Mutating a nanobody against a TetR/AcrR family regulator

The target is a TetR/AcrR family transcriptional regulator from Actinomycetes: MSLREQKKLETRQAISSVATRLFIRHGFDQVTIADVAEAARVAKMTVTNHFSRKEDLVFDIRNDFVDWPANLVRAAPEIPALVAVRDGCFAELDKAGPMLGFADVSFVRMVRQSERLTSALRDMHVDREIQLAAALYDRHPDRDLLARTAGAHLTSVLRLLLADVWQLTWQDVKRDELVKQIRDSAAVAFGQLEPALGDF

The starting nanobody, numbered sequentially like the target, is: QLQLVETGGGLVKPGGSLRLSCVVSGFDAAIVWLAWVRQAPGKELEWVSDIVFGGEDTYYADSVKGRFTISTDNAKNTLYLQMSSLKPEDTAVYYCARIKYKFFRWKYYWGQGTQVTVSS

This is the structural model for those sequences.
Amino acid sequence: MSLREQKKLETRQAISSVATRLFIRHGFDQVTIADVAEAARVAKMTVTNHFSRKEDLVFDIRNDFVDWPANLVRAAPEIPALVAVRDGCFAELDKAGPMLGFADVSFVRMVRQSERLTSALRDMHVDREIQLAAALYDRHPDRDLLARTAGAHLTSVLRLLLADVWQLTWQDVKRDELVKQIRDSAAVAFGQLEPALGDF
Amino acid sequence: QLQLVETGGGLVKPGGSLRLSCVVSGFDAAIVWLAWVRQAPGKELEWVSDIVFGGEDTYYADSVKGRFTISTDNAKNTLYLQMSSLKPEDTAVYYCARIKYKFFRWKYYWGQGTQVTVSS
């Protein structure tokens, strides 16, 4: 990555950070792109050059989030897809990482209070499924339906686990108990999928 | 790499005032978001106030609104916290910190801190 590209990334991240703070304080719908630009001390066009949509200011890691399950599968081609995703899920649980939705309660509250943000999150889960199905298809191109159904099953587990992380965060469950409950749920959910997915 | 050095702490009686300073160097981005955070004995870190360096939009915790004022001096590359009407519950180590919001969480990168003690 060139120095110019590094500086653009840092600017993008800084704008997202300032914007998210404003959204948490005032509500997503109440803050304009112009307000973000003023608070970040940049031109409005600088904000729109970095972010195509207002929701992208909140979900600034969207591409990493969407690609994550597919990348787990692609990084471990000799391992069954269920195992690759499950092992990645448990590793993410151990670090309370963002790929399973670990977040401050203020972020969760902000998203839940906006129909635009909840819709954007749903779209990100759908995009996860599409990317994972593509990675599974690349493993076994003669088994398109199985790739699509396996992708749907695996990302449904991830989506439901994230929903549970957010619900427990909302209920102020302590981090260590939250992680324990989600780990137990994940073990059950992946166990239920094992007969359906086999060695795929 | 951004460097943050705090000064100005000390012992003060209830109702008194102090001004904390944080000299900022090694700017590594065009937009630098800074905060004061504090940690009372045996307590978790508490966000106090924040500002984008050189900006005018200021934010305060409810516990300090109306008593504390955050500001910057661009010529001196310095962040300030003017504290007035100090209370014993304001006793803490105060840190100058850089804020980033990453991965759905606030991340703080702070200096060594300066002790503020409010007691009669």

All structures and effects described here are computed rather than measured, and real binding may differ.

The first candidate combines I31V and W33D in CDR1 with F103L in CDR3. Initially, I31 touches target A14 and V42, W33 lies against target S17, V18 and R21, and F103 meets target I61 and P98. Computed binding goes down. No reliable pose emerges, and no single mutation can be blamed.

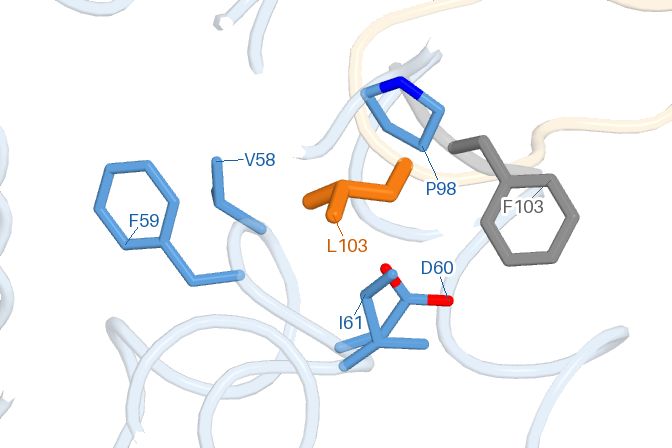
F103L beside target V58, F59, D60, I61 and P98, with the old side chain gray, the new one orange and target residues blue. Each close-up shows one of several predicted models, with close polar atoms joined by dashes; the discussion ignores those that don't recur across predictions.

F103W alone enlarges the ring resting on target I61 and P98. Computed binding is about the same. Tryptophan keeps both partners, so the extra bulk appears to add little, and the starting design remains the parent.

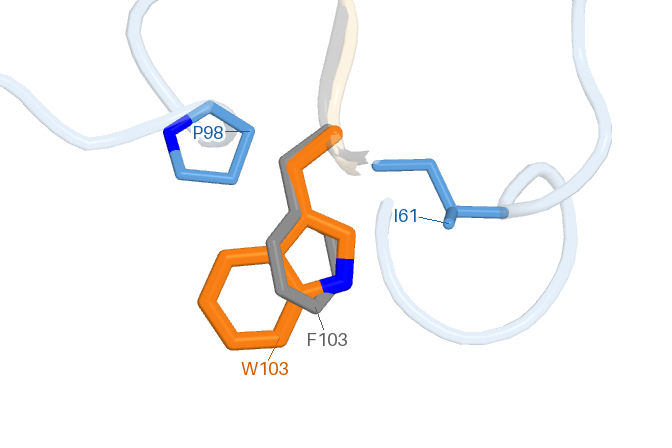
F103W with target I61 and P98.

In CDR2, D50S removes a carboxylate that forms salt bridges with target R21 and R25. Computed binding goes down. The nanobody can no longer be placed with confidence, suggesting that this charge pairing helps anchor it.

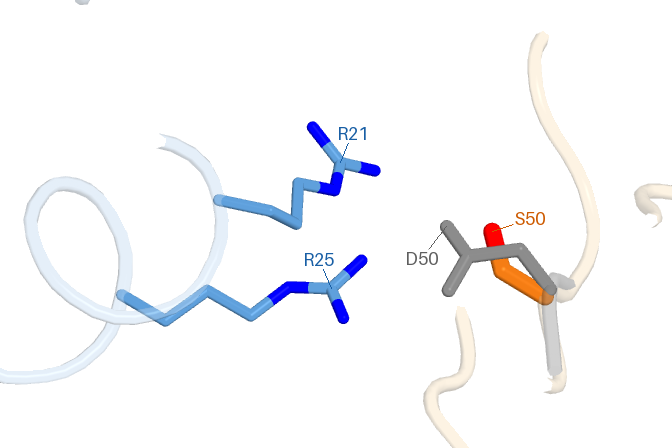
D50S laid onto the parent's pose, with target R21 and R25.

F103G removes the side chain that meets target I61 and P98. Computed binding goes up sharply, making this candidate the parent. The glycine backbone hydrogen-bonds to target D60, while binder F104 gains target G101 and binder W106 gains target S17 and T20. Glycine's flexibility may let CDR3 settle in a way that bulky residues prevent.

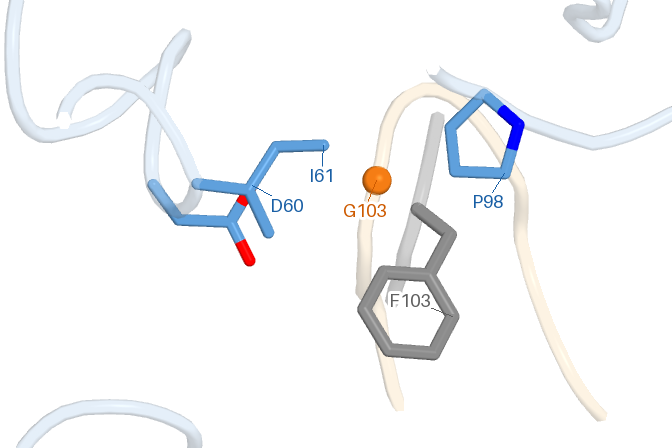
F103G with target D60, I61 and P98.

F53V shrinks a CDR2 residue whose backbone hydrogen-bonds to target R41. Computed binding goes up, and the mutation is kept. Valine only grazes that arginine, but binder V52 now packs against target R21, which also gains a salt bridge and a backbone hydrogen bond from binder D57. This rearrangement probably outweighs the contacts lost by binder I31 and W106.

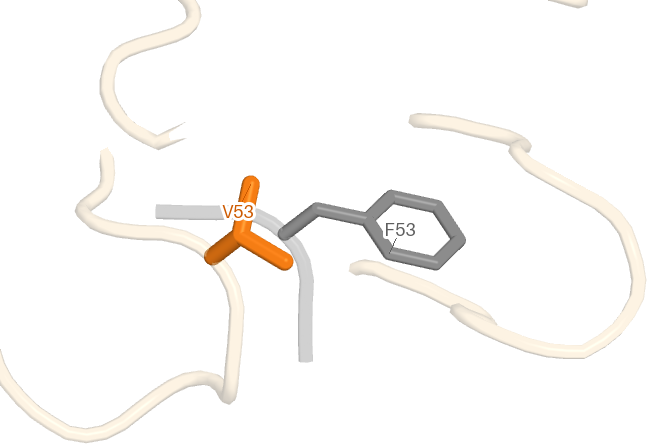
F53V, with no target residue close enough to be drawn.

I51F puts a ring at a CDR2 position that only brushes target R21. Here computed binding goes down. Phenylalanine is just as peripheral, and the contacts do not explain the loss.

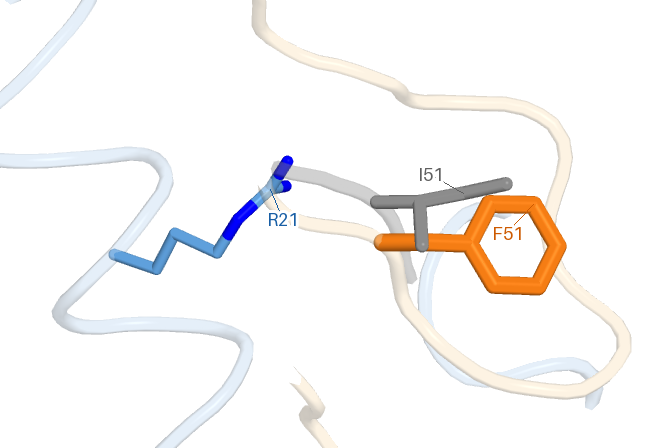
I51F with target R21.

The next candidate pairs W33I with G54A. In the parent, W33 touches only target R21, and G54 scarcely reaches target R41. Computed binding goes up, and both mutations carry forward. I33 lies against target S17, V18 and R21, while A54 packs against target R41 and hydrogen-bonds to it through the backbone. Either improved fit could account for the gain.

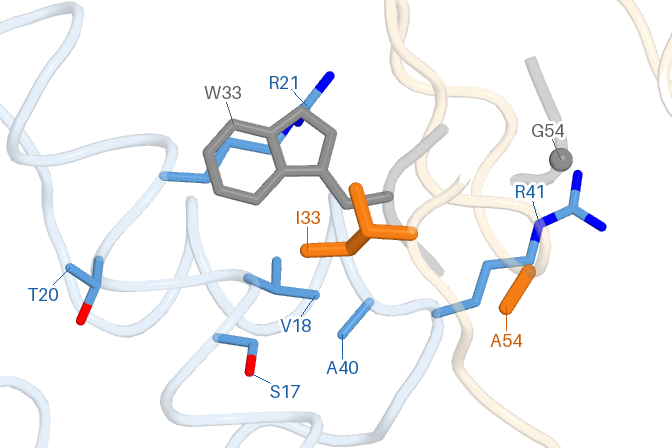
W33I and G54A with target S17, V18, T20, R21, A40 and R41.

I33D places a charge where isoleucine covers target S17, V18 and R21. Computed binding goes down steeply. Aspartate forms a salt bridge with target R21 but leaves the other partners, and binder I31 and V52 lose packing too. Nonpolar coverage of this helix seems worth more than another ion pair.

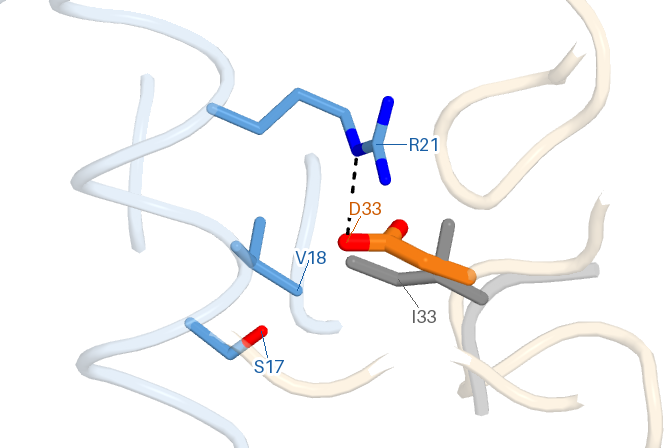
I33D with target S17, V18 and R21.

F104Y adds a hydroxyl to the CDR3 ring lodged among target F59, F65, P98, G101, A103 and F107. Computed binding hardly moves, so the parent stays. Tyrosine retains the backbone hydrogen bond with target D104 and trades target F59, F65 and G101 for I61, apparently an even exchange.

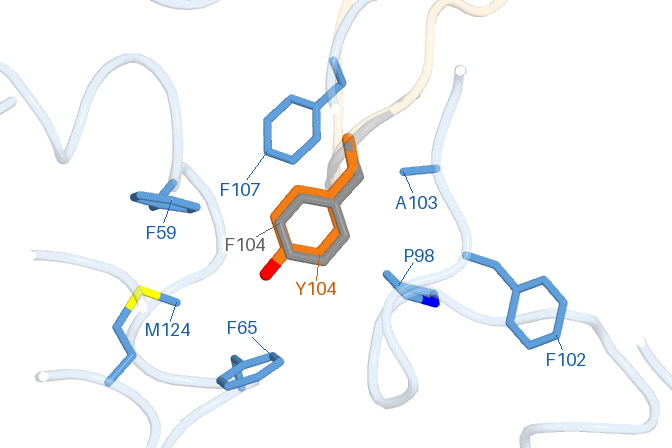
F104Y with target F59, F65, P98, A103 and F107.

D57I, R105N and W106P come together. D57 pairs with target R21, R105 hydrogen-bonds to the backbone of target A96, and W106 covers target S17, T20, R21 and I24. Computed binding goes far down. I57 touches only target A39, N105 bonds to the backbone of target F102 and D104, and P106 meets only target D104. Losing the salt bridge and the tryptophan's packing plausibly matters, though the effects cannot be separated.

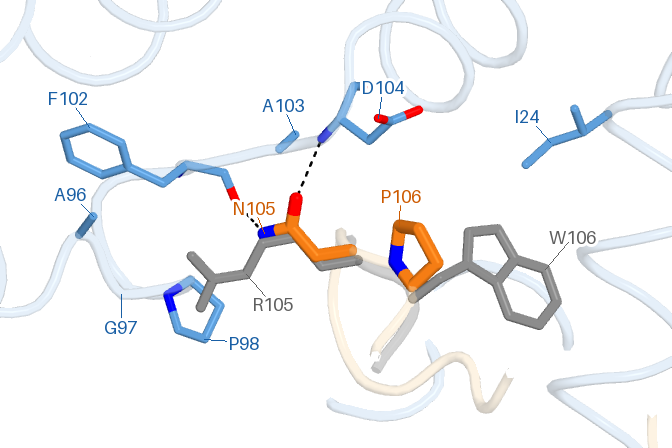
R105N and W106P with target I24, A96, F102, A103 and D104.

F104W tries a larger ring in the pocket that phenylalanine occupies between target F59, F65, P98 and F107. Computed binding holds level, and F104 is retained. Tryptophan reaches target I61 and W166 but leaves P98, so the pocket seems to accept different aromatics without rewarding size.

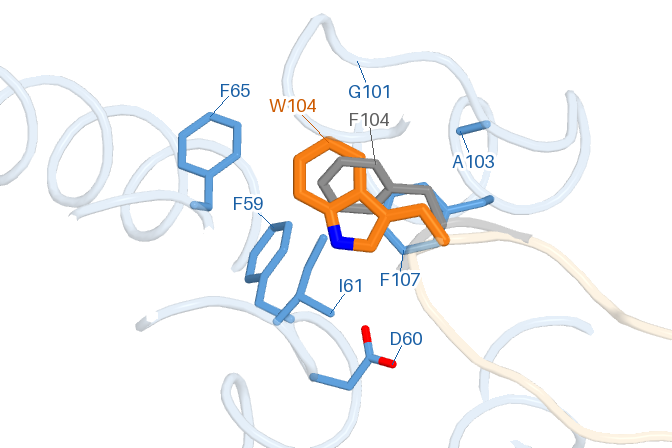
F104W with target F59, I61, F65, G101, A103 and F107.

Y101D replaces a CDR3 tyrosine that contacts target S17, T20, V58, D60 and F107 and hydrogen-bonds to the backbone of target V58. Computed binding goes down heavily, with no dependable pose. Aspartate is probably too short to span this surface and may be repelled by target D60.

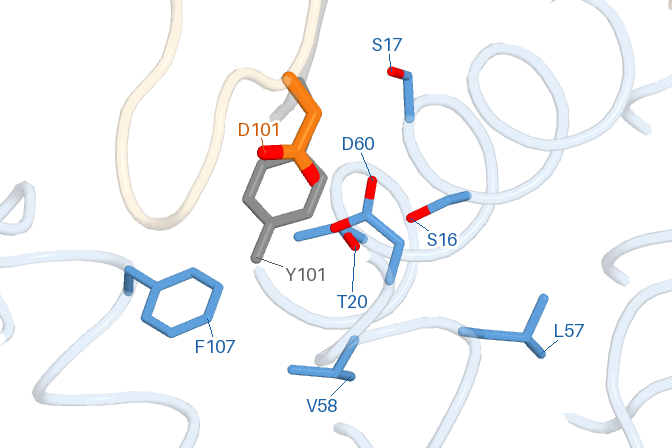
Y101D with target S17, T20, V58, D60 and F107.

Another candidate combines D28Q, V32Y and K100E. The CDR1 residues D28 and V32 have no stable target contact, while K100 in CDR3 skims target Q13 and S17. Computed binding goes up, giving a new parent. Q28 and Y32 remain uninvolved, but target Q13 now meets binder E100, K102 and the backbone of Y101. That closer fit may help, although an indirect contribution from CDR1 is also possible.

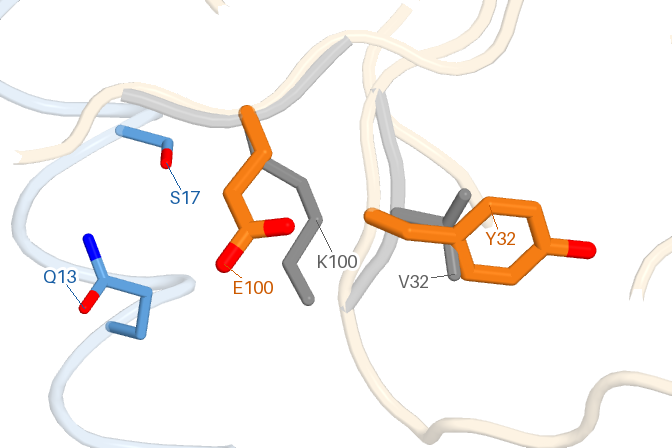
K100E and V32Y with target Q13 and S17.

V52Q puts a longer, polar side chain where valine rests on target V18 and R21. Computed binding goes down by a wide margin. Glutamine keeps only target V18, and target R21 also loses its bonds to binder D57 and its packing with binder D50. The compact valine likely helps position that arginine.

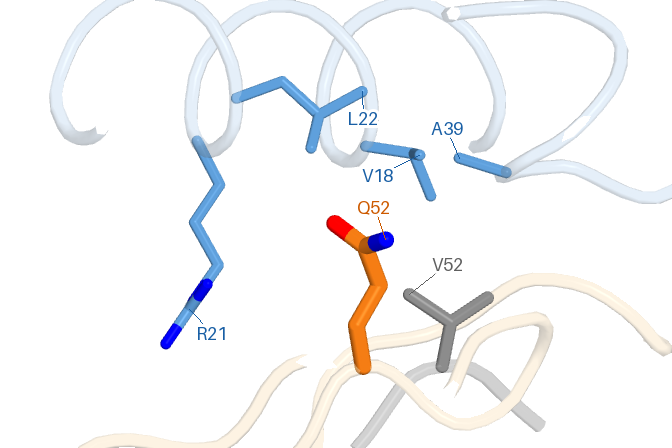
V52Q with target V18, R21, L22 and A39.

R105Q neutralizes a residue that touches target D104 and hydrogen-bonds to the backbone of target A96. Computed binding is essentially unchanged, and the parent stands. Glutamine preserves that bond and adds one to target F102, although binder F104 loses its backbone bond to target D104. The positive charge appears dispensable.

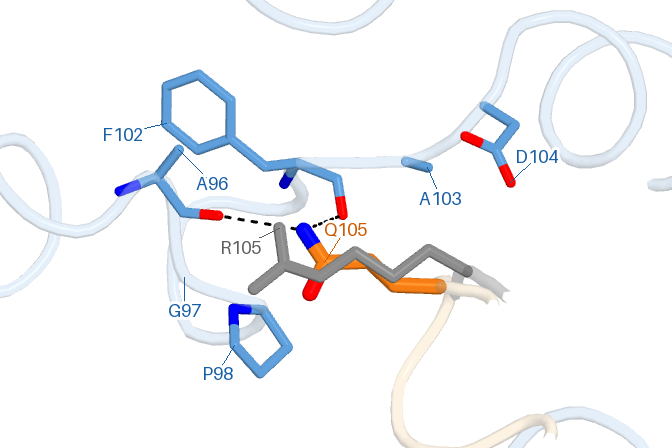
R105Q with target A96, F102 and D104.

K102N shortens the CDR3 side chain lying against target Q13 and I61. Computed binding goes down markedly. Asparagine finds no lasting contact, which suggests that lysine's reach, and perhaps its charge, is needed.

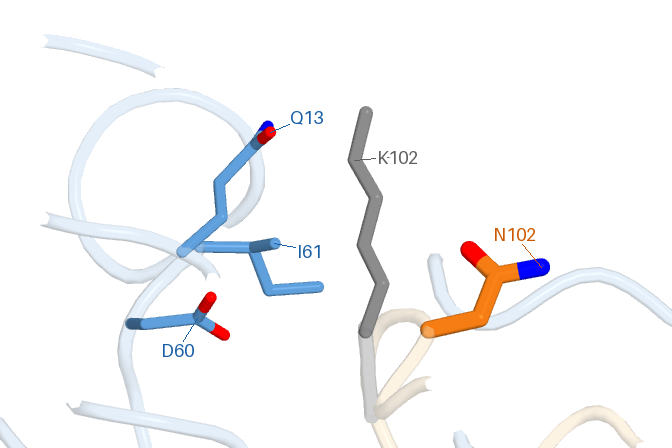
K102N with target Q13, D60 and I61.

Y59H, F104Q and W106D alter aromatics that respectively touch target R25, the pocket around target F65, and the helix around target R21. Computed binding goes down greatly. H59 hydrogen-bonds to target R21, R25 and H26, but Q104 loses target F59 and F65, and D106 leaves the helix and sits near the like-charged target D104. The new polar bonds seem unable to replace aromatic packing, though no mutation is tested alone.

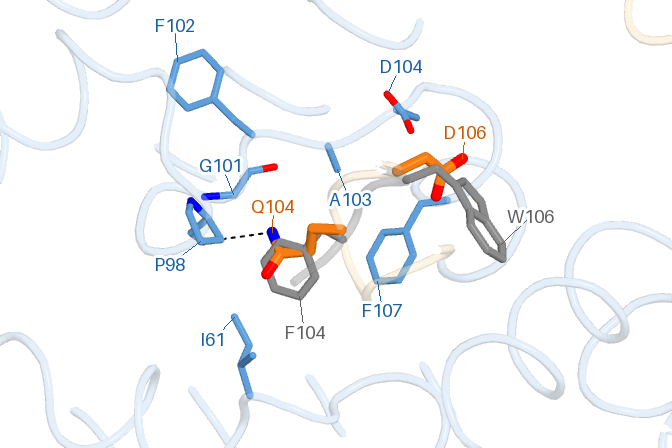
F104Q and W106D with target P98, G101, A103, D104 and F107.

A54D introduces an acid where alanine now only grazes target R41. Computed binding goes down. Aspartate packs against that arginine and makes a backbone hydrogen bond to it, but no salt bridge. These contacts leave the decline unexplained.

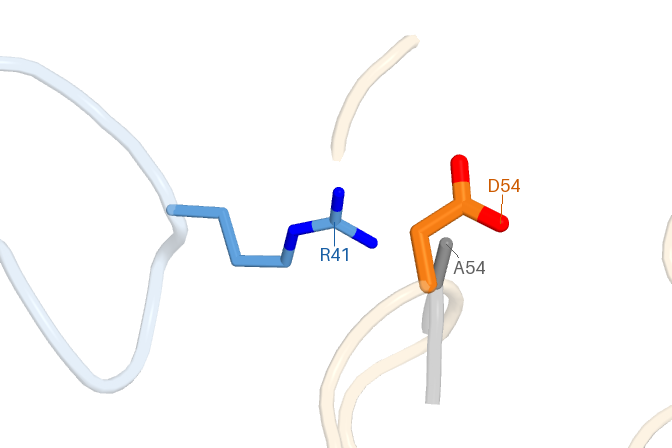
A54D with target R41.

The best design overall carries D28Q, V32Y, W33I, F53V, G54A, K100E and F103G, with a confidently modelled interface and computed binding far above the start: QLQLVETGGGLVKPGGSLRLSCVVSGFQAAIYILAWVRQAPGKELEWVSDIVVAGEDTYYADSVKGRFTISTDNAKNTLYLQMSSLKPEDTAVYYCARIEYKGFRWKYYWGQGTQVTVSS

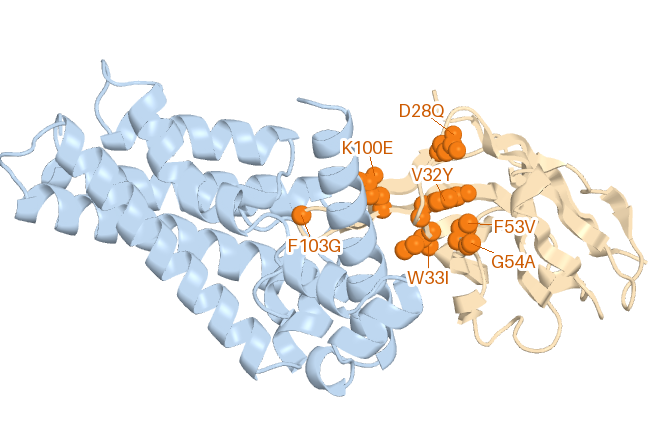
The final complex, with the target pale blue, the binder pale orange and side chains that differ from the start as orange spheres.

The predictions favor a binder that surrounds the target helix bearing S17, V18, R21 and R25 with both nonpolar and acidic groups. Compact hydrophobic residues at binder positions 33 and 52 cover its surface, binder D50 and D57 pair with its arginines, and binder W106 lies alongside. In CDR3, they favor tyrosine at 101, the long lysine at 102, glycine at 103 and an aromatic at 104, where phenylalanine, tyrosine and tryptophan fare alike. Binder position 105 accepts either arginine or glutamine as a hydrogen-bond donor to the target backbone.

The predictions disfavor removing the binder's acid at 50, placing a ring at 51, shortening 102 or keeping bulk at 103. They also disfavor trading packing residues for polar ones, as at 33, 52 and 101. A nearby target arginine is not reason enough to add an acid, since aspartate at either 33 or 54 lowers computed binding.